Scientist: The target is a bacterial DUF982 domain-containing protein: MPWGVEDAVKHTHKATTPALQALWVKVANTCLAHTGDEGRAIREANAVVARQVEHPHHIPPEQG

The starting antibody Fv, numbered sequentially along each chain, is: VH: QVQLQQWGAGLLKPSETLSLTCAVYGGSLRNHYWSWIRQPPGKGLEWIGEIFNGGTTKYNPSLKSRVTMSVDTSKNQFSLKVSSVTAADTAVYFCARLHEVNGNTGVWGKGTTVTVSS VL: QSVLTQPPSASGTPGQRVSISCSGSSSYIEDSEVWWYQQLPGTAPKLLIFDNNKRPSGVPDRFSGSKSGTSASLAISGLRSEDEADYYCAADDDINALFVFGTGTKVTVL

Predicted complex (target, then binder):
């Protein structure tokens, strides 16, 4: 069964915005589909969200 | 600045339900984790649980069967109930906002002393 | 047994350096983030360090955090009498985000 937004907020404290929650869900469900391993999928999604929070440099350039 | 003000009954008899409320000033409840923590006399801090966006809760497994947290969005408040109290529940209880992604200053209430009589 | 273990006490004289350890599992220390709180007598705790080694605004740089393996450390340099307090590490696990405080360390300034 795929995870949703509510699962993101139960597995990490770092997914506090809708964008971060969506990122968590995408990574977790993708990893689960490829591996069948729930624990690995959760850890991968947590790690991806943590890196995004630490390095939020993926912001679109300012437009004039 | 976000500030927390907490209150509730401070003296209980065994088997009663502890009920505490925390009001949030200077900020919204949304998109934050709101927590309760307790500290028995002379002992360390024990995390009780948290609520996110007024719906999603997570509780300390040792307390889970007796704990309920809730939010009143119209009053910008969140609450803790602990059922079936015993002397082991005697502690100072704090409300707090613990989890900020960018690590701004954590925000704590001043604490409410709860004594469960023997 | 506590998930995050700290020494019960530590002490130093004014101007010295005091370090406090926080030992735990890989899921709580190595693969997660460590926080540190200061609790002055009779008060609520105050955040000193987040994400292993970052200081909130207003926390002096004489407080520093570090992490290696399954152990984290808080260092207080230039110890002052106002640093006499209880100190707690905290972390959540890398799967369920269950938040836990360490056992606490009382720092005494001699």
């Amino acid at each position: 069964m795929p995870w949703g937004v509510e699962d993101a907020v139960k597995h990490t404290h770092k997914a506090t915005t809708p964008a971060l929650q969506a990122l968590w869900v995408k990574v977790a469900n993708t990893c689960l589909a490829h591996t069948g391993d729930e624990g690995r999928a959760i850890r991968e999604a947590n790690a991806v969200v943590a890196r995004q929070v630490e390095h939020p440099h993926h912001i679109p350039p300012e437009q004039g | 600045q976000v500030q927390l003000q907490q209150w509730g009954a401070g003296l209980l008899k065994p088997s009663e339900t502890l009920s505490l409320t925390c009001a949030v000033y200077g900020g919204s409840l949304r998109n934050h984790y709101w927590s309760w923590i307790r500290q028995p006399p002379g002992k360390g801090l024990e995390w009780i649980g948290e609520i996110f966006n007024g719906g999603t809760t997570k509780y300390n497994p040792s307390l889970k069967s007796r704990v309920t947290m809730s939010v009143d969005t119209s009053k910008n408040q969140f609450s803790l109930k602990v059922s079936s109290v015993t002397a082991a529940d005697t502690a100072v209880y704090f409300c707090a906002r613990l989890h900020e992604v960018n690590g701004n200053t954590g925000v704590w209430g001043k604490g409410t002393t709860v004594t469960v009589s023997s | 047994q506590s998930v995050l273990t700290q020494p019960p006490s530590a002490s130093g004289t004014p101007g010295q350096r005091v370090s406090i350890s926080c030992s735990g599992s890989s899921s709580y220390i190595e693969d997660s983030e460590v926080w540190w709180y200061q609790q002055l007598p009779g008060t609520a705790p105050k955040l000193l360090i987040f994400d292993n080694n970052k200081r909130p605004s207003g926390v002096p740089d004489r407080f520093s955090g570090s992490k290696s393996g399954t152990s984290a450390s808080l260092a207080i340099s230039g110890l002052r009498s106002e640093d006499e307090a209880d100190y707690y590490c905290a972390a959540d696990d890398d799967i369920n985000a269950l938040f836990v405080f360490g056992t606490g360390t009382k720092v005494t300034v001699l």

Colleague: All structures and binding effects here are predictions from modelled interfaces, not measurements.

Scientist: Heavy E50 hydrogen-bonds to target H13, and light A97 rests against target H11 and T12. Does heavy E50->R + light A97->L impair binding?

Colleague: Yes, predicted binding is severely impaired. No reliable pose emerges. Charge reversal or crowding could be responsible, but the pair doesn't separate them.

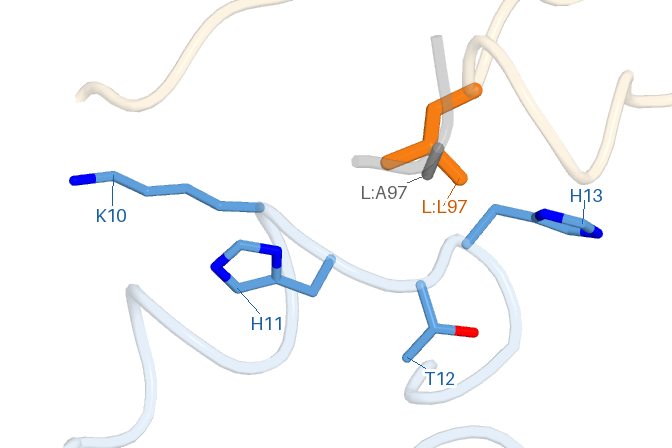
Light A97->L near target K10, H11, T12 and H13, with the old side chain gray, the new one orange and target residues blue. In every panel, a dashed line is a polar contact in that particular model; the text follows the consensus of the predictions, so the two can differ.

Scientist: Light D31 has no steady contact, while light A97 touches target H11 and T12. How would binding shift with light D31->N + light A97->P?

Colleague: It is expected to weaken. Light N31 reaches target R43, light P97 meets target K10, and heavy T56 gains target E6. However, the light 94–95 segment loses contacts with target N46 and R43, and heavy V101 leaves target V53. Proline may distort light CDR3.

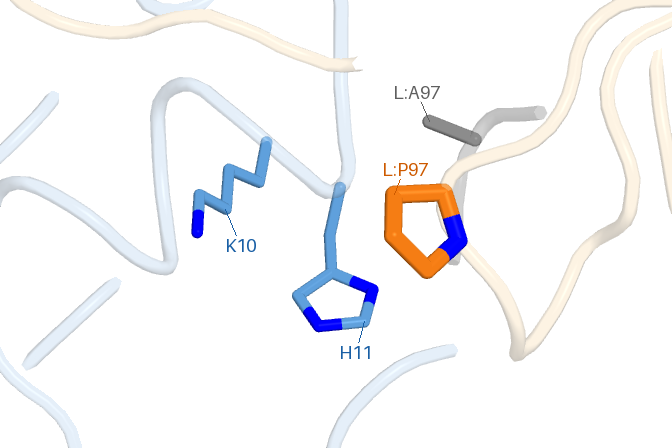
Light A97->P near target K10 and H11, with the old binder laid onto the new pose.

Scientist: Heavy T56 touches target V9 and K10, and light D92 hydrogen-bonds to target H13. Will the target be bound less tightly after heavy T56->P + light D92->P?

Colleague: Yes, far less tightly in the prediction. The candidate has no dependable pose. Proline cannot replace aspartate's hydrogen bond and might bend either loop.

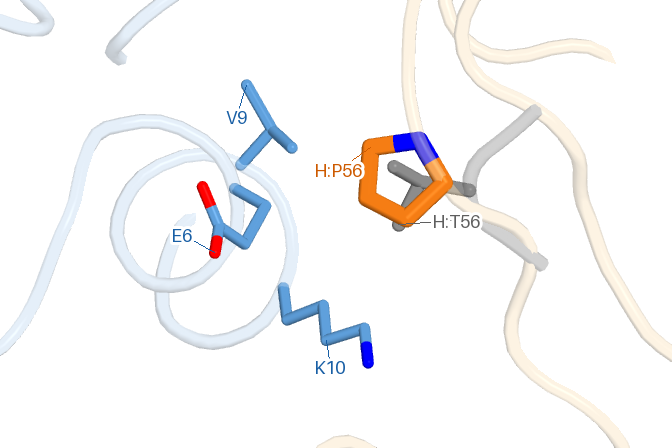
Heavy T56->P beside target E6, V9 and K10.

Scientist: What's the verdict on heavy E50->Y alone, replacing that hydrogen-bond partner of target H13?

Colleague: Unfavorable: much weaker predicted binding. No convincing complex forms, suggesting that the histidine needs an acidic partner here, or that a ring won't fit.

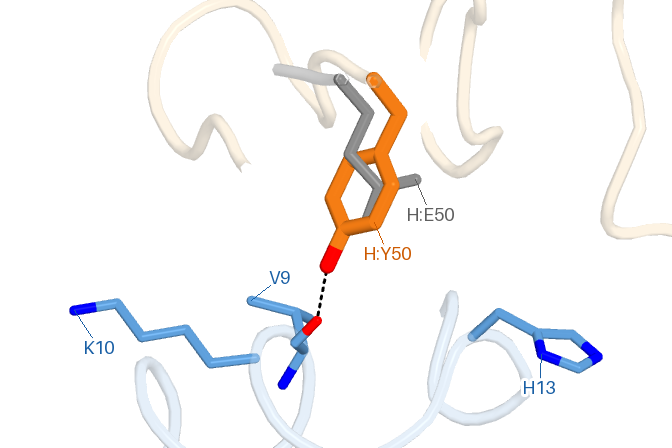
Heavy E50->Y beside target V9, K10 and H13.

Scientist: Heavy Y33 lies against target V9, H13 and T16 and hydrogen-bonds to the target backbone at V9 and T12. Does heavy Y33->L bind more tightly than the baseline?

Colleague: No, it is predicted to bind far less tightly. Its placement is uncertain. Leucine is hydrophobic but probably cannot stand in for a flat ring.

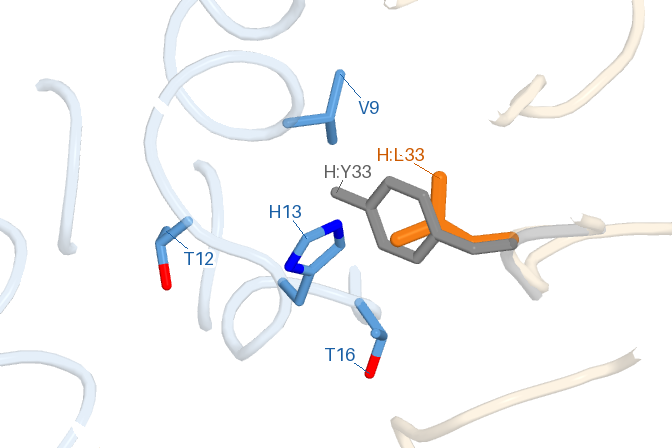
Heavy Y33->L laid onto the earlier pose, with target V9, T12, H13 and T16.

Scientist: Does heavy Y33->E, at those same contacts, impair binding?

Colleague: Yes, computed binding falls sharply, again without a trustworthy pose. Glutamate likely puts charge where a ring packs better. The starting design remains the baseline.

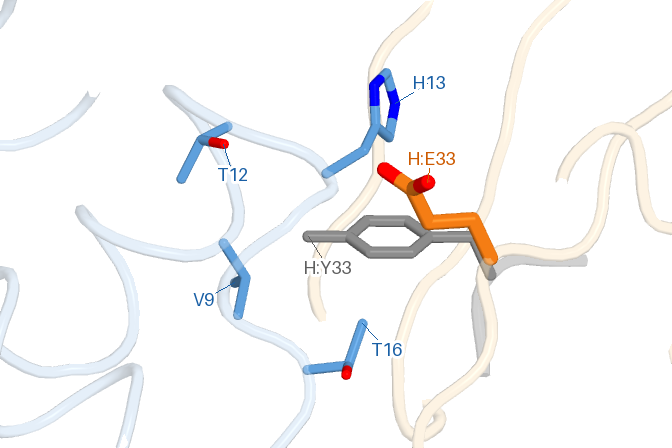
Heavy Y33->E laid onto the earlier pose, with target V9, T12, H13 and T16.

Scientist: Heavy T56 contacts target V9 and K10, while light N96 grazes target K10 and H11. How would binding shift with heavy T56->M + light N96->L?

Colleague: It is expected to stay about the same, so the baseline stands. Methionine keeps only target K10, leucine brushes that same residue, and light A97 loses target T12. The lost contacts seem dispensable.

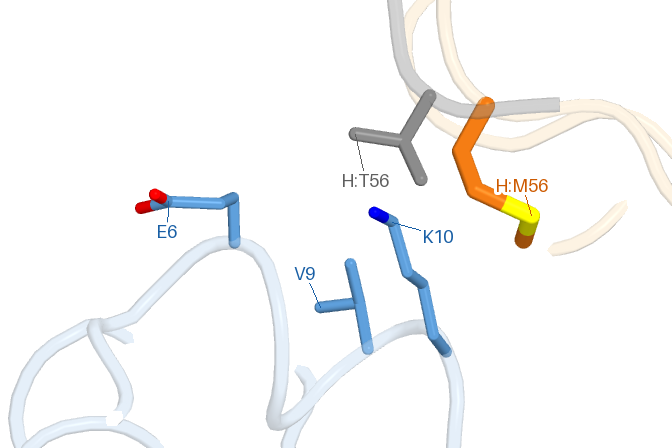
Heavy T56->M beside target E6, V9 and K10.

Scientist: Light E33 hardly reaches target K14. Will the target be bound less tightly after light E33->D?

Colleague: No, more tightly by prediction, and this becomes the baseline. Light D33 forms a salt bridge with target K14, as light D51 already does. The charge is unchanged, so the shorter side chain probably positions it better.

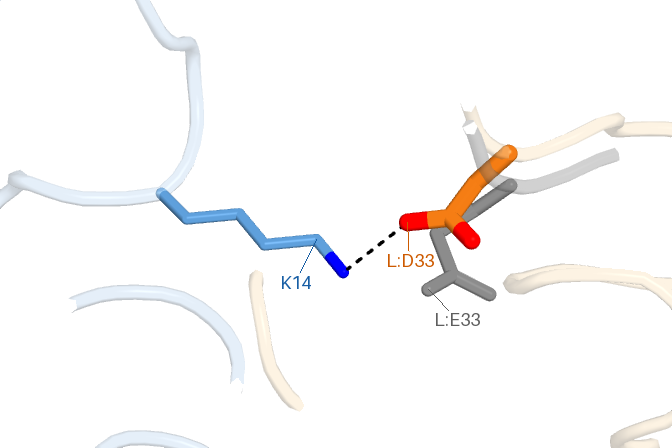
Light E33->D beside target K14.

Scientist: Heavy H99 touches and hydrogen-bonds to target H13. What's the verdict on heavy H99->P?

Colleague: Unfavorable: far weaker modelled binding, with no settled pose. Proline removes the aromatic ring and may also reshape heavy CDR3.

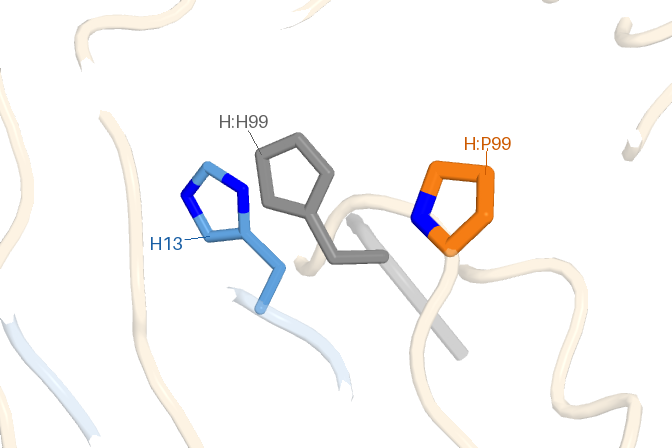
Heavy H99->P laid onto the earlier pose, with target H13.

Scientist: Heavy Y33 offers both ring packing and hydrogen bonds to the target backbone. Does heavy Y33->F bind more tightly than the baseline?

Colleague: Yes, predicted binding tightens, and the mutation is carried forward. Phenylalanine keeps target V9, H13 and T16 while giving up the hydrogen bonds. The ring appears to be what matters, and the hydroxyl's bonds may not repay the cost of shedding water.

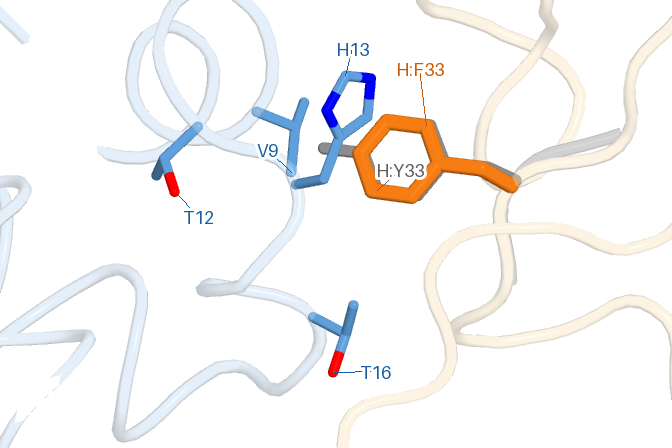
Heavy Y33->F among target V9, T12, H13 and T16.

Scientist: Light D94 lies against target R43 in a salt bridge, and its backbone hydrogen-bonds to target N46. Does light D94->S impair binding?

Colleague: Yes, predicted binding suffers greatly. Serine hydrogen-bonds to target N46 and, through its backbone, to target H11, but the salt bridge disappears and light A97 loses target T12. Neutral hydrogen bonds apparently cannot replace the charge pair.

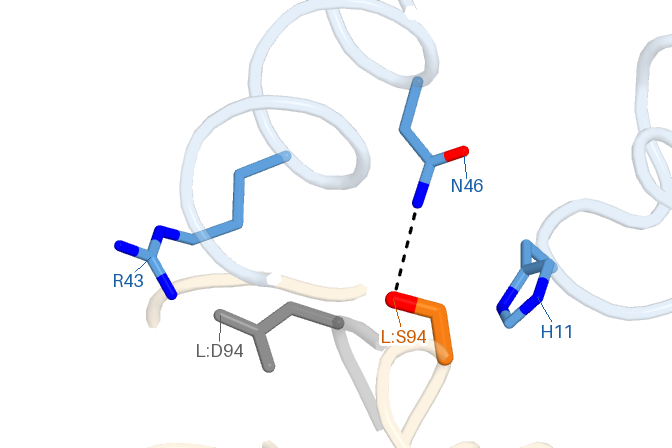
Light D94->S beside target H11, R43 and N46.

Scientist: Heavy F33 covers target V9, H13 and T16, and light A97 meets target H11 and T12. How would binding shift with heavy F33->H + light A97->N?

Colleague: It is expected to weaken greatly. Heavy H33 bonds to target V9's backbone but packs only against target H13, while light N97 skims target H11. Heavy E50 and light D92 lose packing against target H13, and heavy V101 leaves target V53. Added polarity at either position may loosen the fit.

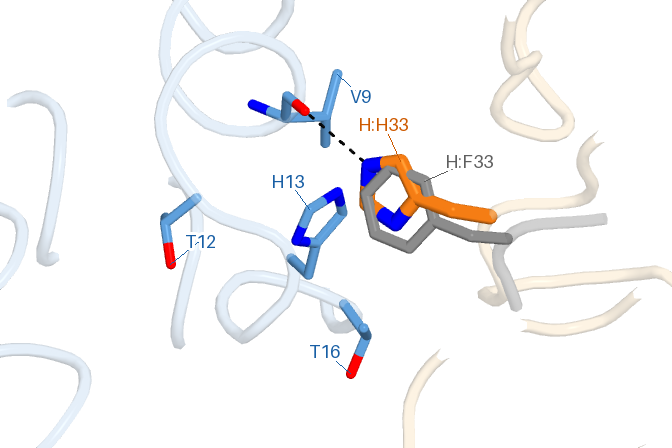
Heavy F33->H among target V9, T12, H13 and T16.

Scientist: In the baseline, heavy H99 rests against target H13, and light N96 grazes target K10 and H11. Will the target be bound less tightly after heavy H99->F + light N96->T?

Colleague: No, more tightly as modelled, so both mutations join the baseline. Phenylalanine keeps target H13, and threonine brushes target K10. Heavy K58 and V101 lose packing against target K10 and K14, respectively. The contacts don't explain the gain. A less polar ring may help, but neither mutation is tested alone.

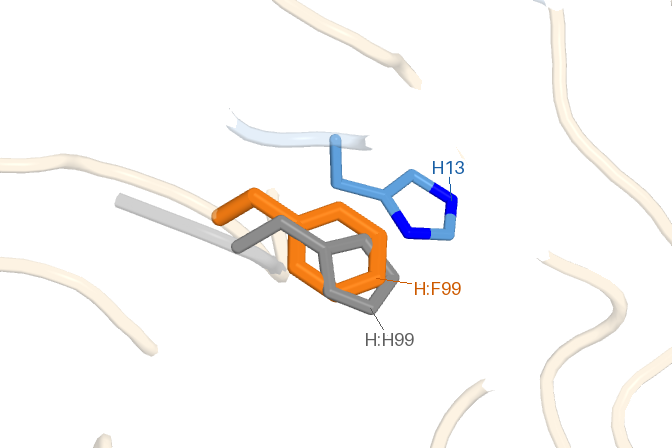
Heavy H99->F beside target H13.

Scientist: Heavy F33 still contacts target V9, H13 and T16, and light A97 touches target H11. What's the verdict on heavy F33->S + light A97->L?

Colleague: Unfavorable: much weaker computed binding. Serine scarcely reaches target H13 and T16, while leucine meets target K10 and H11. The pose shifts, bringing heavy N31 to target T16 and T17 and breaking light D33's salt bridge with target K14. Losing the ring, adding bulk at light 97, or both may displace the binder.

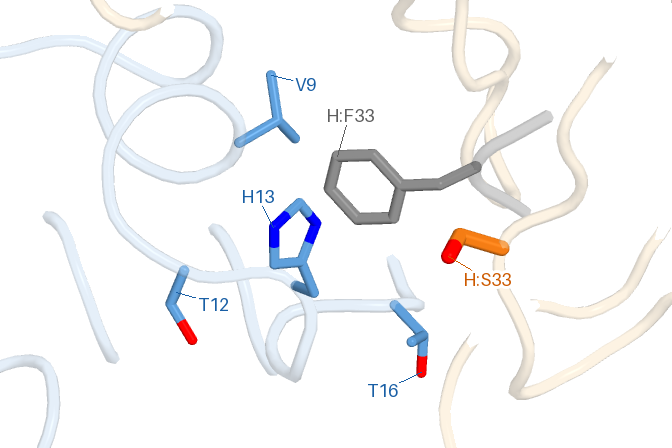
Heavy F33->S among target V9, T12, H13 and T16.

Scientist: Heavy F33->I + light D94->V replaces that same ring and the acid paired with target R43. Does this candidate bind more tightly than the baseline?

Colleague: No, far less tightly by prediction. Isoleucine keeps target V9 and H13 but misses T16. Valine's backbone bonds to target H11, yet the salt bridge goes, as does light I95's contact with target R43. Heavy K58 regains packing against target K10, apparently too little to compensate. Either mutation could be costly.

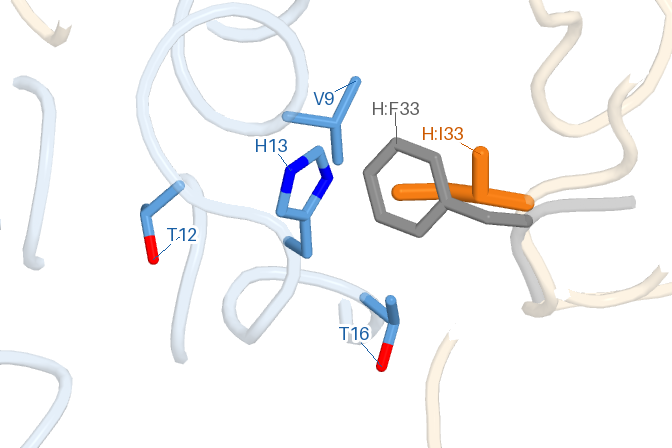
Heavy F33->I among target V9, T12, H13 and T16.

Scientist: Heavy F33 sits against target V9, H13 and T16, and heavy K58 hydrogen-bonds to target K10's backbone. Does heavy F33->Y + heavy K58->Q impair binding?

Colleague: Yes, predicted binding drops steeply. Tyrosine now bonds to target K10's backbone and lies against target K10 and H13, while glutamine makes no lasting contact. The relocated ring and the missing lysine may both contribute.

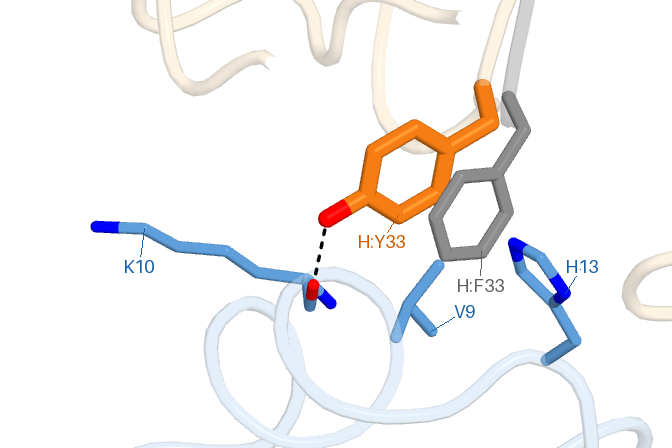
Heavy F33->Y near target V9, K10 and H13, with the old binder laid onto the new pose.

Scientist: Which candidate is best overall?

Colleague: The one carrying light E33->D + heavy Y33->F + heavy H99->F + light N96->T, predicted to bind far better than the start: VH: QVQLQQWGAGLLKPSETLSLTCAVYGGSLRNHFWSWIRQPPGKGLEWIGEIFNGGTTKYNPSLKSRVTMSVDTSKNQFSLKVSSVTAADTAVYFCARLFEVNGNTGVWGKGTTVTVSS VL: QSVLTQPPSASGTPGQRVSISCSGSSSYIEDSDVWWYQQLPGTAPKLLIFDNNKRPSGVPDRFSGSKSGTSASLAISGLRSEDEADYYCAADDDITALFVFGTGTKVTVL

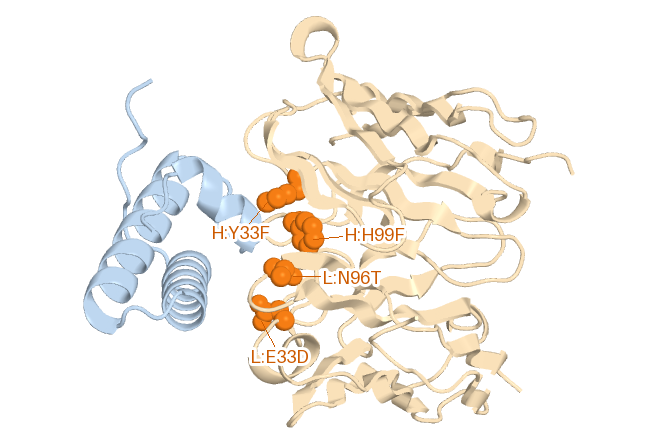
The final complex, with the target pale blue, the binder pale orange and side chains that differ from the start as orange spheres.

Scientist: What does this target want from a binder?

Colleague: The predictions favor surrounding target H13 with aromatic rings at heavy 33 and 99 and hydrogen-bonding acids at heavy 50 and light 92. Phenylalanine does best among the residues tried at heavy 33, where it also covers target V9 and T16.

They also favor matched charges, with aspartate at light 33 for target K14 and at light 94 for target R43. Light D51 and K54 add salt bridges to target K14 and E54, while heavy F52, heavy V101 and light I95 supply hydrophobic contact, though these positions are never varied.

Heavy 56 and light 96 tolerate some change. The predictions argue against losing the heavy 33 ring or the acids at heavy 50 and light 94, and against proline in the contact loops. Keeping light 97 small and heavy 58 a lysine also looks preferable, but that evidence comes only from paired mutations.